The target was the DUF1737 domain-containing protein from Methylopila.

Target sequence: MKLYRLLTGPDDSAFCKRVSGALSKGWALAGSPSLTYDPVRQTVIAAQAVTKEVPDVEFSDEIKLSDW

Starting nanobody, numbered sequentially rather than by an antibody scheme: QVQLQESGGGLVQAGGSLRLSCAASGGDDYYNAMAWFRQAPGKAREFAAGIRWFGGTTDYEDSVKGRFTISRDNAKNTMYLQMNSLKPEDTAVYYCAAAEADEGESIRKERYVDYWGKGTQVTVSS

Predicted structure:
């Protein structure tokens, strides 16, 4: 099974650490990051998609993606 | 691993107030949501209130909405639960919880919690 995450957060070092944590667990970057300005929060939001192949597991709505 | 330490529990009369604190320390673990769960005697542990670090979005179980207020202080790395108009049914051990929750994942469910505190007792006498 192939899993997908769209990691989102403020454009800051904590976001980079989150993405690095996912990479360390074997997630792969999927495409380039995107940035947009959120005028309500008055901050830049970063987004980075990541994917991971997890053999012998079927997807279910009970999966917590950050556990993988 | 991050350590969660609750404080502020105790004995209070019905109609009274308490403020719980949960200080997070140690570890470099990522989490973006925190919550309070509670376990009344003989019952399962259940969600009471939650907060997201980014955006500050709050969530409350219906039975506490309007009486409890969850908040945080990022500088102190501390979450608070202000409990007003306390009732005997609020008697429980209150647990601090933290999780990494992706969009659409809810910290309301115990299985989504990554880190637990040891709990603090709140007793509301009639």
């Amino acid at each position: 099974m192939k899993l997908y995450r769209l990691l989102t957060g403020p454009d800051d070092s904590a976001f980079c650490k989150r993405v690095s944590g996912a990479l360390s667990k074997g997630w792969a970057l999927a495409g380039s990051p995107s940035l947009t300005y959120d005028p309500v929060r008055q901050t830049v939001i970063a987004a980075q998609a990541v994917t991971k192949e997890v053999p012998d597991v079927e997807f279910s709505d009970e999966i917590k993606l950050s556990d993988w | 691993q991050v350590q969660l330490q609750e404080s502020g529990g105790g004995l209070v009369q019905a109609g009274g107030s308490l403020r719980l604190s949960c200080a997070a320390s140690g570890g470099d673990d990522y989490y973006n949501a925190m919550a309070w769960f509670r376990q009344a005697p003989g019952k399962a542990r259940e969600f009471a209130a939650g907060i997201r670090w980014f955006g500050g979005t709050t969530d409350y179980e219906d039975s506490v909405k309007g009486r409890f207020t969850i908040s945080r202080d990022n500088a102190k790395n501390t979450m608070y639960l202000q409990m007003n108009s306390l009732k005997p049914e609020d008697t429980a051990v209150y647990y601090c919880a933290a999780a990494e929750a992706d969009e659409g994942e809810s910290i309301r469910k115990e299985r989504y919690v990554d880190y637990w505190g040891k709990g603090t007792q709140v007793t509301v006498s009639s």

All structures and effects on binding described here were computed, not measured.

## Trial 1

The binder substitutions G55E and D114Q were predicted to be damaging relative to the starting design, which remained the reference. In CDR3, D114 had formed a salt bridge with target K64, despite lying near target D67; G55, in CDR2, had grazed target R41. The variant could not be placed reliably, and losing the bridge may have outweighed any relief from charge repulsion.

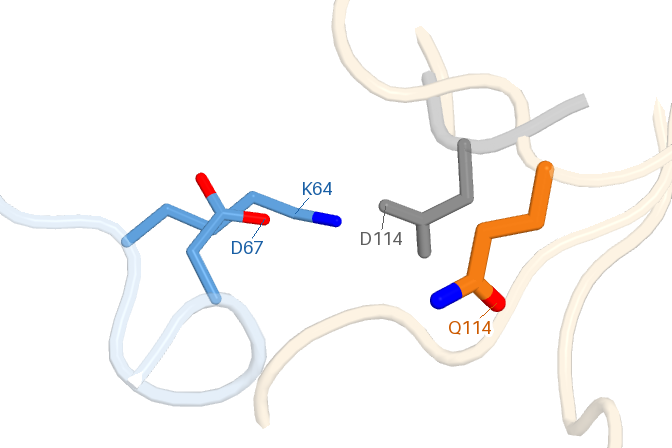
D114Q beside target K64 and D67, with the old side chain gray, the new one orange and target residues blue. The close-ups each come from a single predicted structure, whose polar contacts are dashed; the description keeps to bonds found in a majority of the models.

## Trial 2

D102V with E103S, both in CDR3, was strongly disfavored by the calculation. D102 had made salt bridges with target R5 and R18, whereas E103 had only brushed target T8. No dependable pose emerged, plausibly because valine cannot pair with arginine as a carboxylate does.

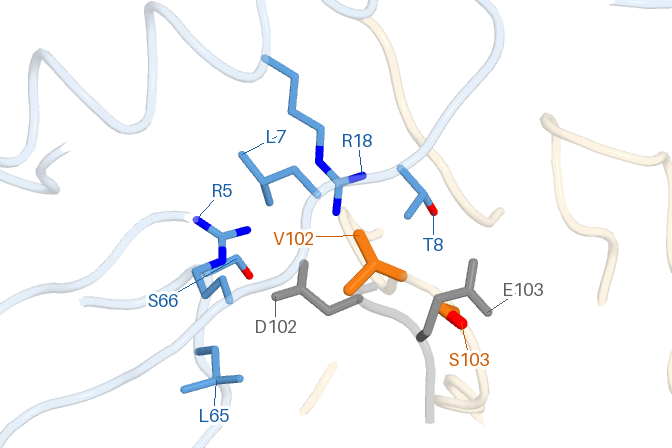
D102V and E103S laid onto the reference pose, near target R5, T8 and R18.

## Trial 3

With A101Y and Y112F in CDR3, the nanobody was predicted to bind better and became the reference. A101 had scarcely reached target R18, but Y101 made a backbone hydrogen bond to it. F112 kept the tyrosine's backbone hydrogen bond and packing with target K64, and also packed against target E62 and I63. Removing the hydroxyl may have let the ring settle closer, although either substitution could explain the gain.

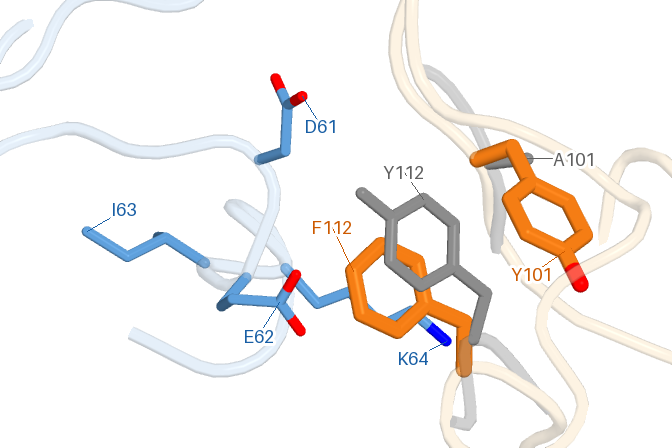
Y112F and A101Y, with target residues D61 through K64.

## Trial 4

N32D alone, in CDR1, was predicted to be highly damaging. N32 had made only glancing contact with target R18, and the variant had no convincing placement. An acid near an arginine might seem attractive, and the contacts did not explain the penalty.

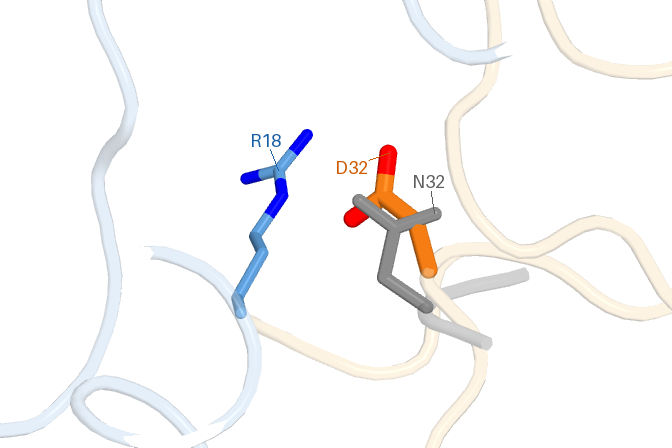
N32D laid onto the reference pose, near target R18.

## Trial 5

The calculation strongly disfavored Y30F with T57S. In CDR1, F30 lay against target R18 as the tyrosine had, while CDR2 position 57 had no stable target contact before or after. Binder Y101 lost its backbone hydrogen bond to target R18, suggesting an indirect effect on loop positioning.

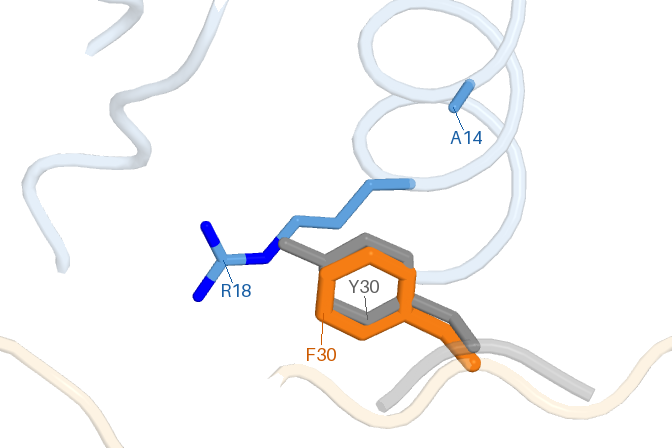
Y30F beside target A14 and R18.

## Trial 6

A variant carrying G55V and F112L was predicted to bind much worse. Its bound arrangement was uncertain. Leucine may have covered target E62, I63 and K64 less well than the ring had, and valine, near target R41, may have strained a loop suited to flexible glycine.

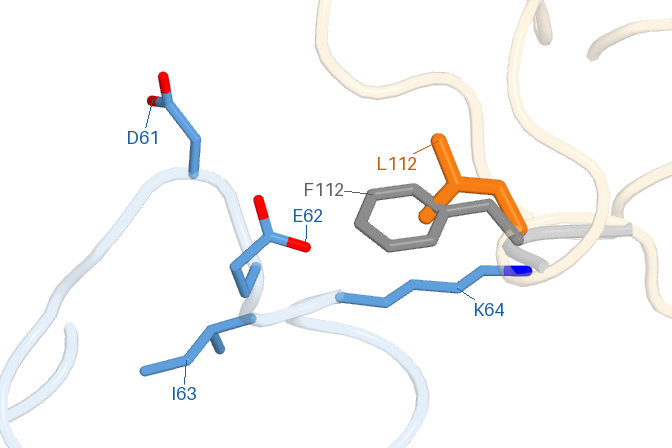
F112L laid onto the reference pose, beside target D61 through K64.

## Trial 7

Y30D and R111K together were predicted to be very damaging. In CDR3, K111 preserved the arginine's salt bridge with target E62, but D30 gave up the packing on target R18, and binder Y101 lost its hydrogen bond there. A new salt bridge from binder D29 to target K17 apparently could not compensate.

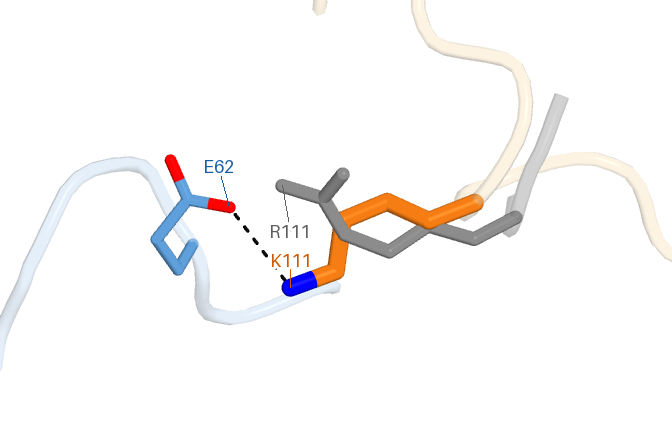
R111K beside target E62.

## Trial 8

Combining F54Q with D114Y was heavily disfavored. F54, in CDR2, had rested on target P10, R41 and I45, and D114 had paired with target K64. No reliable complex was obtained. Polar glutamine probably suited proline and isoleucine poorly, and tyrosine offered no charge for the lysine.

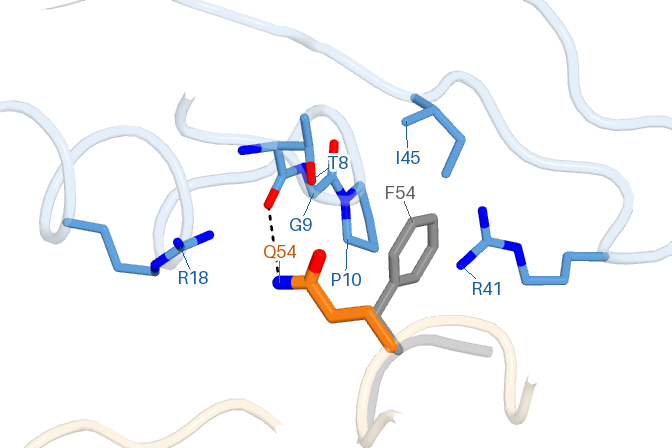
F54Q among target P10, R41 and I45.

## Trial 9

R111I with F112L was predicted to bind worse. I111 lost the salt bridge to target E62 and found no lasting contact. L112 retained the backbone hydrogen bond and packing with target K64, but no longer packed against target E62 or I63. Both losses may have loosened the hold on this loop.

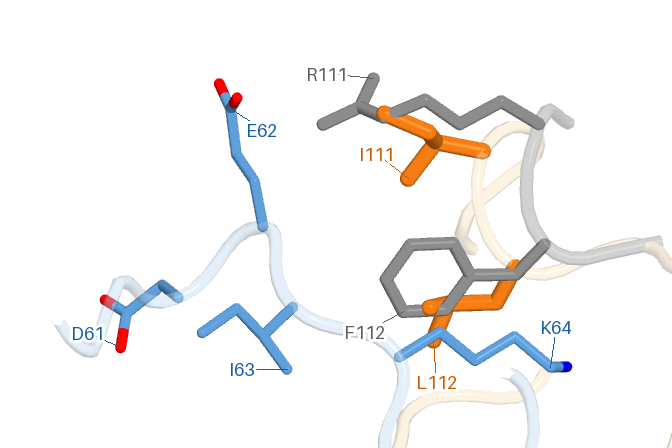
F112L and R111I beside target D61 through K64.

## Trial 10

Introducing two arginines, Y30R and F54R, was predicted to be severely damaging. The original rings had packed against surfaces containing target R18 and R41, respectively. Positive charges there could have been repelled, though the modelled pose was too uncertain to show it.

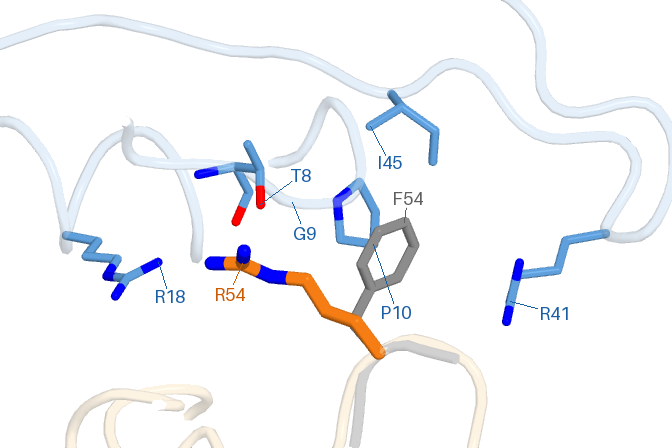
F54R laid onto the reference pose, near target P10, R41 and I45.

## Trial 11

Y30M with E100L was strongly disfavored. E100, in CDR3, had formed salt bridges with target R5 and R18, packed against target R18 and S66, and made a backbone hydrogen bond to target K64. The variant lacked a trustworthy pose, perhaps because target R18 lost both an acidic partner and the ring of binder Y30.

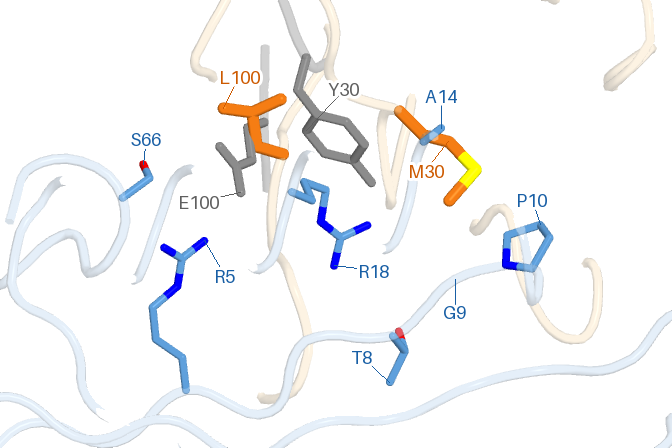
E100L and Y30M near target R5, A14, R18 and S66.

## Trial 12

The nanobody bearing D28K and G55N was predicted to bind far worse. D28, in CDR1, had made a backbone hydrogen bond to target K17, and the new contacts could not be established. Lysine may have been repelled there, or the loss of glycine near target R41 may have been costly.

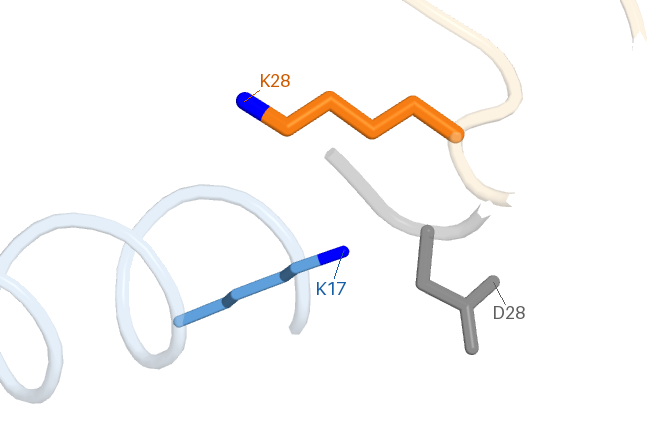
D28K laid onto the reference pose, near target K17.

## Trial 13

Y30F with A99L was predicted to be advantageous, and both entered the reference. F30 kept the packing on target R18 and added target A14, a small nonpolar partner for the ring. In CDR3, L99 only skimmed target K64, as alanine had. Since Y30F was also in the disfavored trial 5, the accompanying substitution evidently mattered, and phenylalanine alone could not be credited.

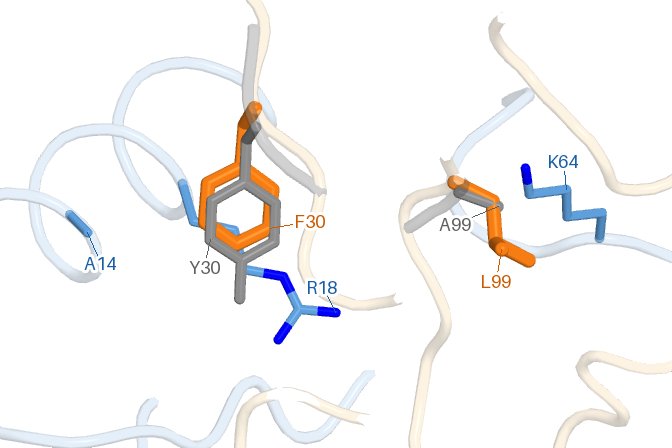
Y30F and A99L with target A14, R18 and K64.

## Trial 14

Against this reference, G55L with E100K was predicted to bind much worse. No clear binding mode emerged. Reversing the charge at position 100 probably turned attraction to target R5 and R18 into repulsion, while leucine added bulk where glycine had just reached target R41.

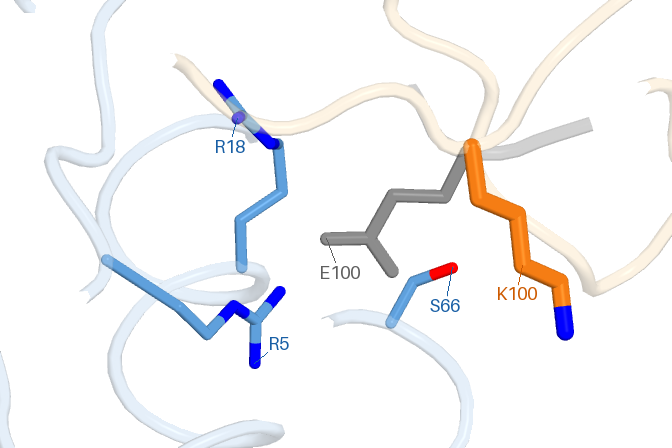
E100K near target R5, R18 and S66.

## Trial 15

The calculation heavily disfavored D102Y with F112Q. D102 had bridged target R5 and R18 and packed against target L65, while F112 had lain along target E62 to K64. The variant could not be positioned with confidence, consistent with removing both a charged anchor and an aromatic surface.

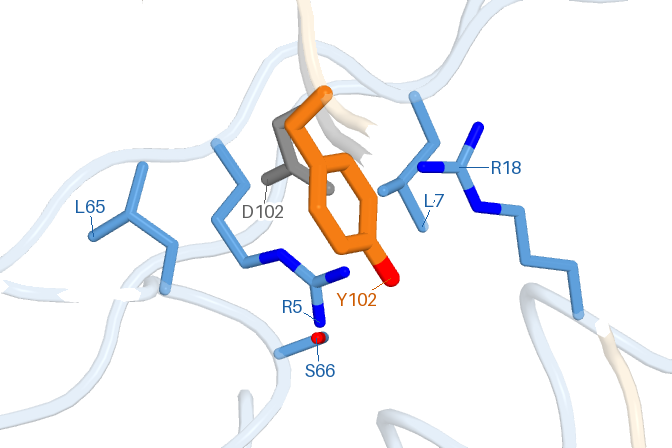
D102Y laid onto the reference pose, near target R5, R18 and L65.

## Trial 16

W53L, in CDR2, was favored by the calculation and carried forward. Neither tryptophan nor leucine contacted the target consistently, and binder K109 lost a salt bridge with target E62. The contacts therefore did not explain the improvement.

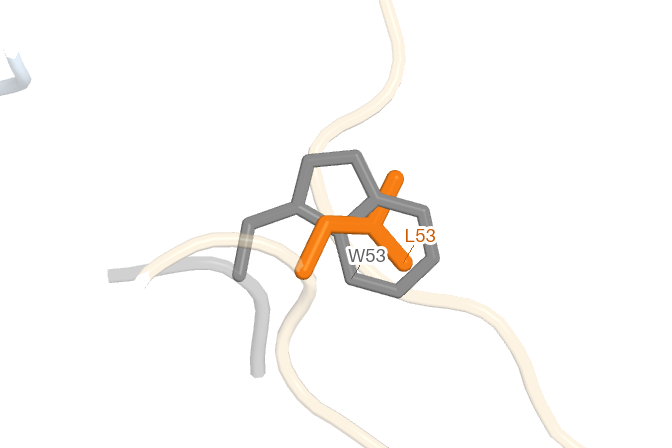
W53L, with no target residue close enough to be drawn.

## The resulting design

The best design combined Y30F, W53L, A99L, A101Y and Y112F. It had a confidently modelled interface and was predicted to bind far better than the starting nanobody.

Final sequence: QVQLQESGGGLVQAGGSLRLSCAASGGDDFYNAMAWFRQAPGKAREFAAGIRLFGGTTDYEDSVKGRFTISRDNAKNTMYLQMNSLKPEDTAVYYCAALEYDEGESIRKERFVDYWGKGTQVTVSS

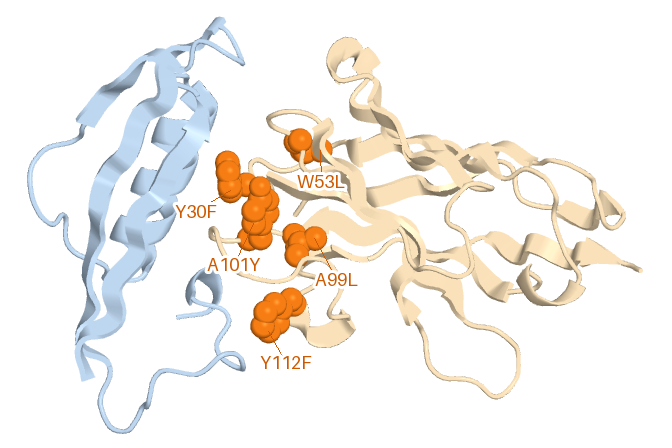
The final complex, with the target pale blue, the binder pale orange and side chains that differ from the start as orange spheres.

The predictions favored a binder that matched the target's charges: acidic E100 and D102 against target R5 and R18, acidic D114 against target K64, and basic R111 against target E62. They also favored aromatic rings at three sites, with F30 on target A14, K17 and R18, F54 on target P10, R41, T43 and I45, and F112 on target E62 and K64. Hydrogen bonds from binder D28, Y101, E105 and K109 added to the interface. Leucine was preferred over tryptophan at binder position 53, without any steady contact.

The calculation disfavored variants that removed or reversed those charges, replaced the rings with charged, polar or aliphatic side chains, or placed aspartate at binder position 32. Every variant that replaced binder G55 was also disfavored, though each carried a second substitution. Because most substitutions came in pairs, the predictions supported this overall pattern more firmly than a requirement at any one position.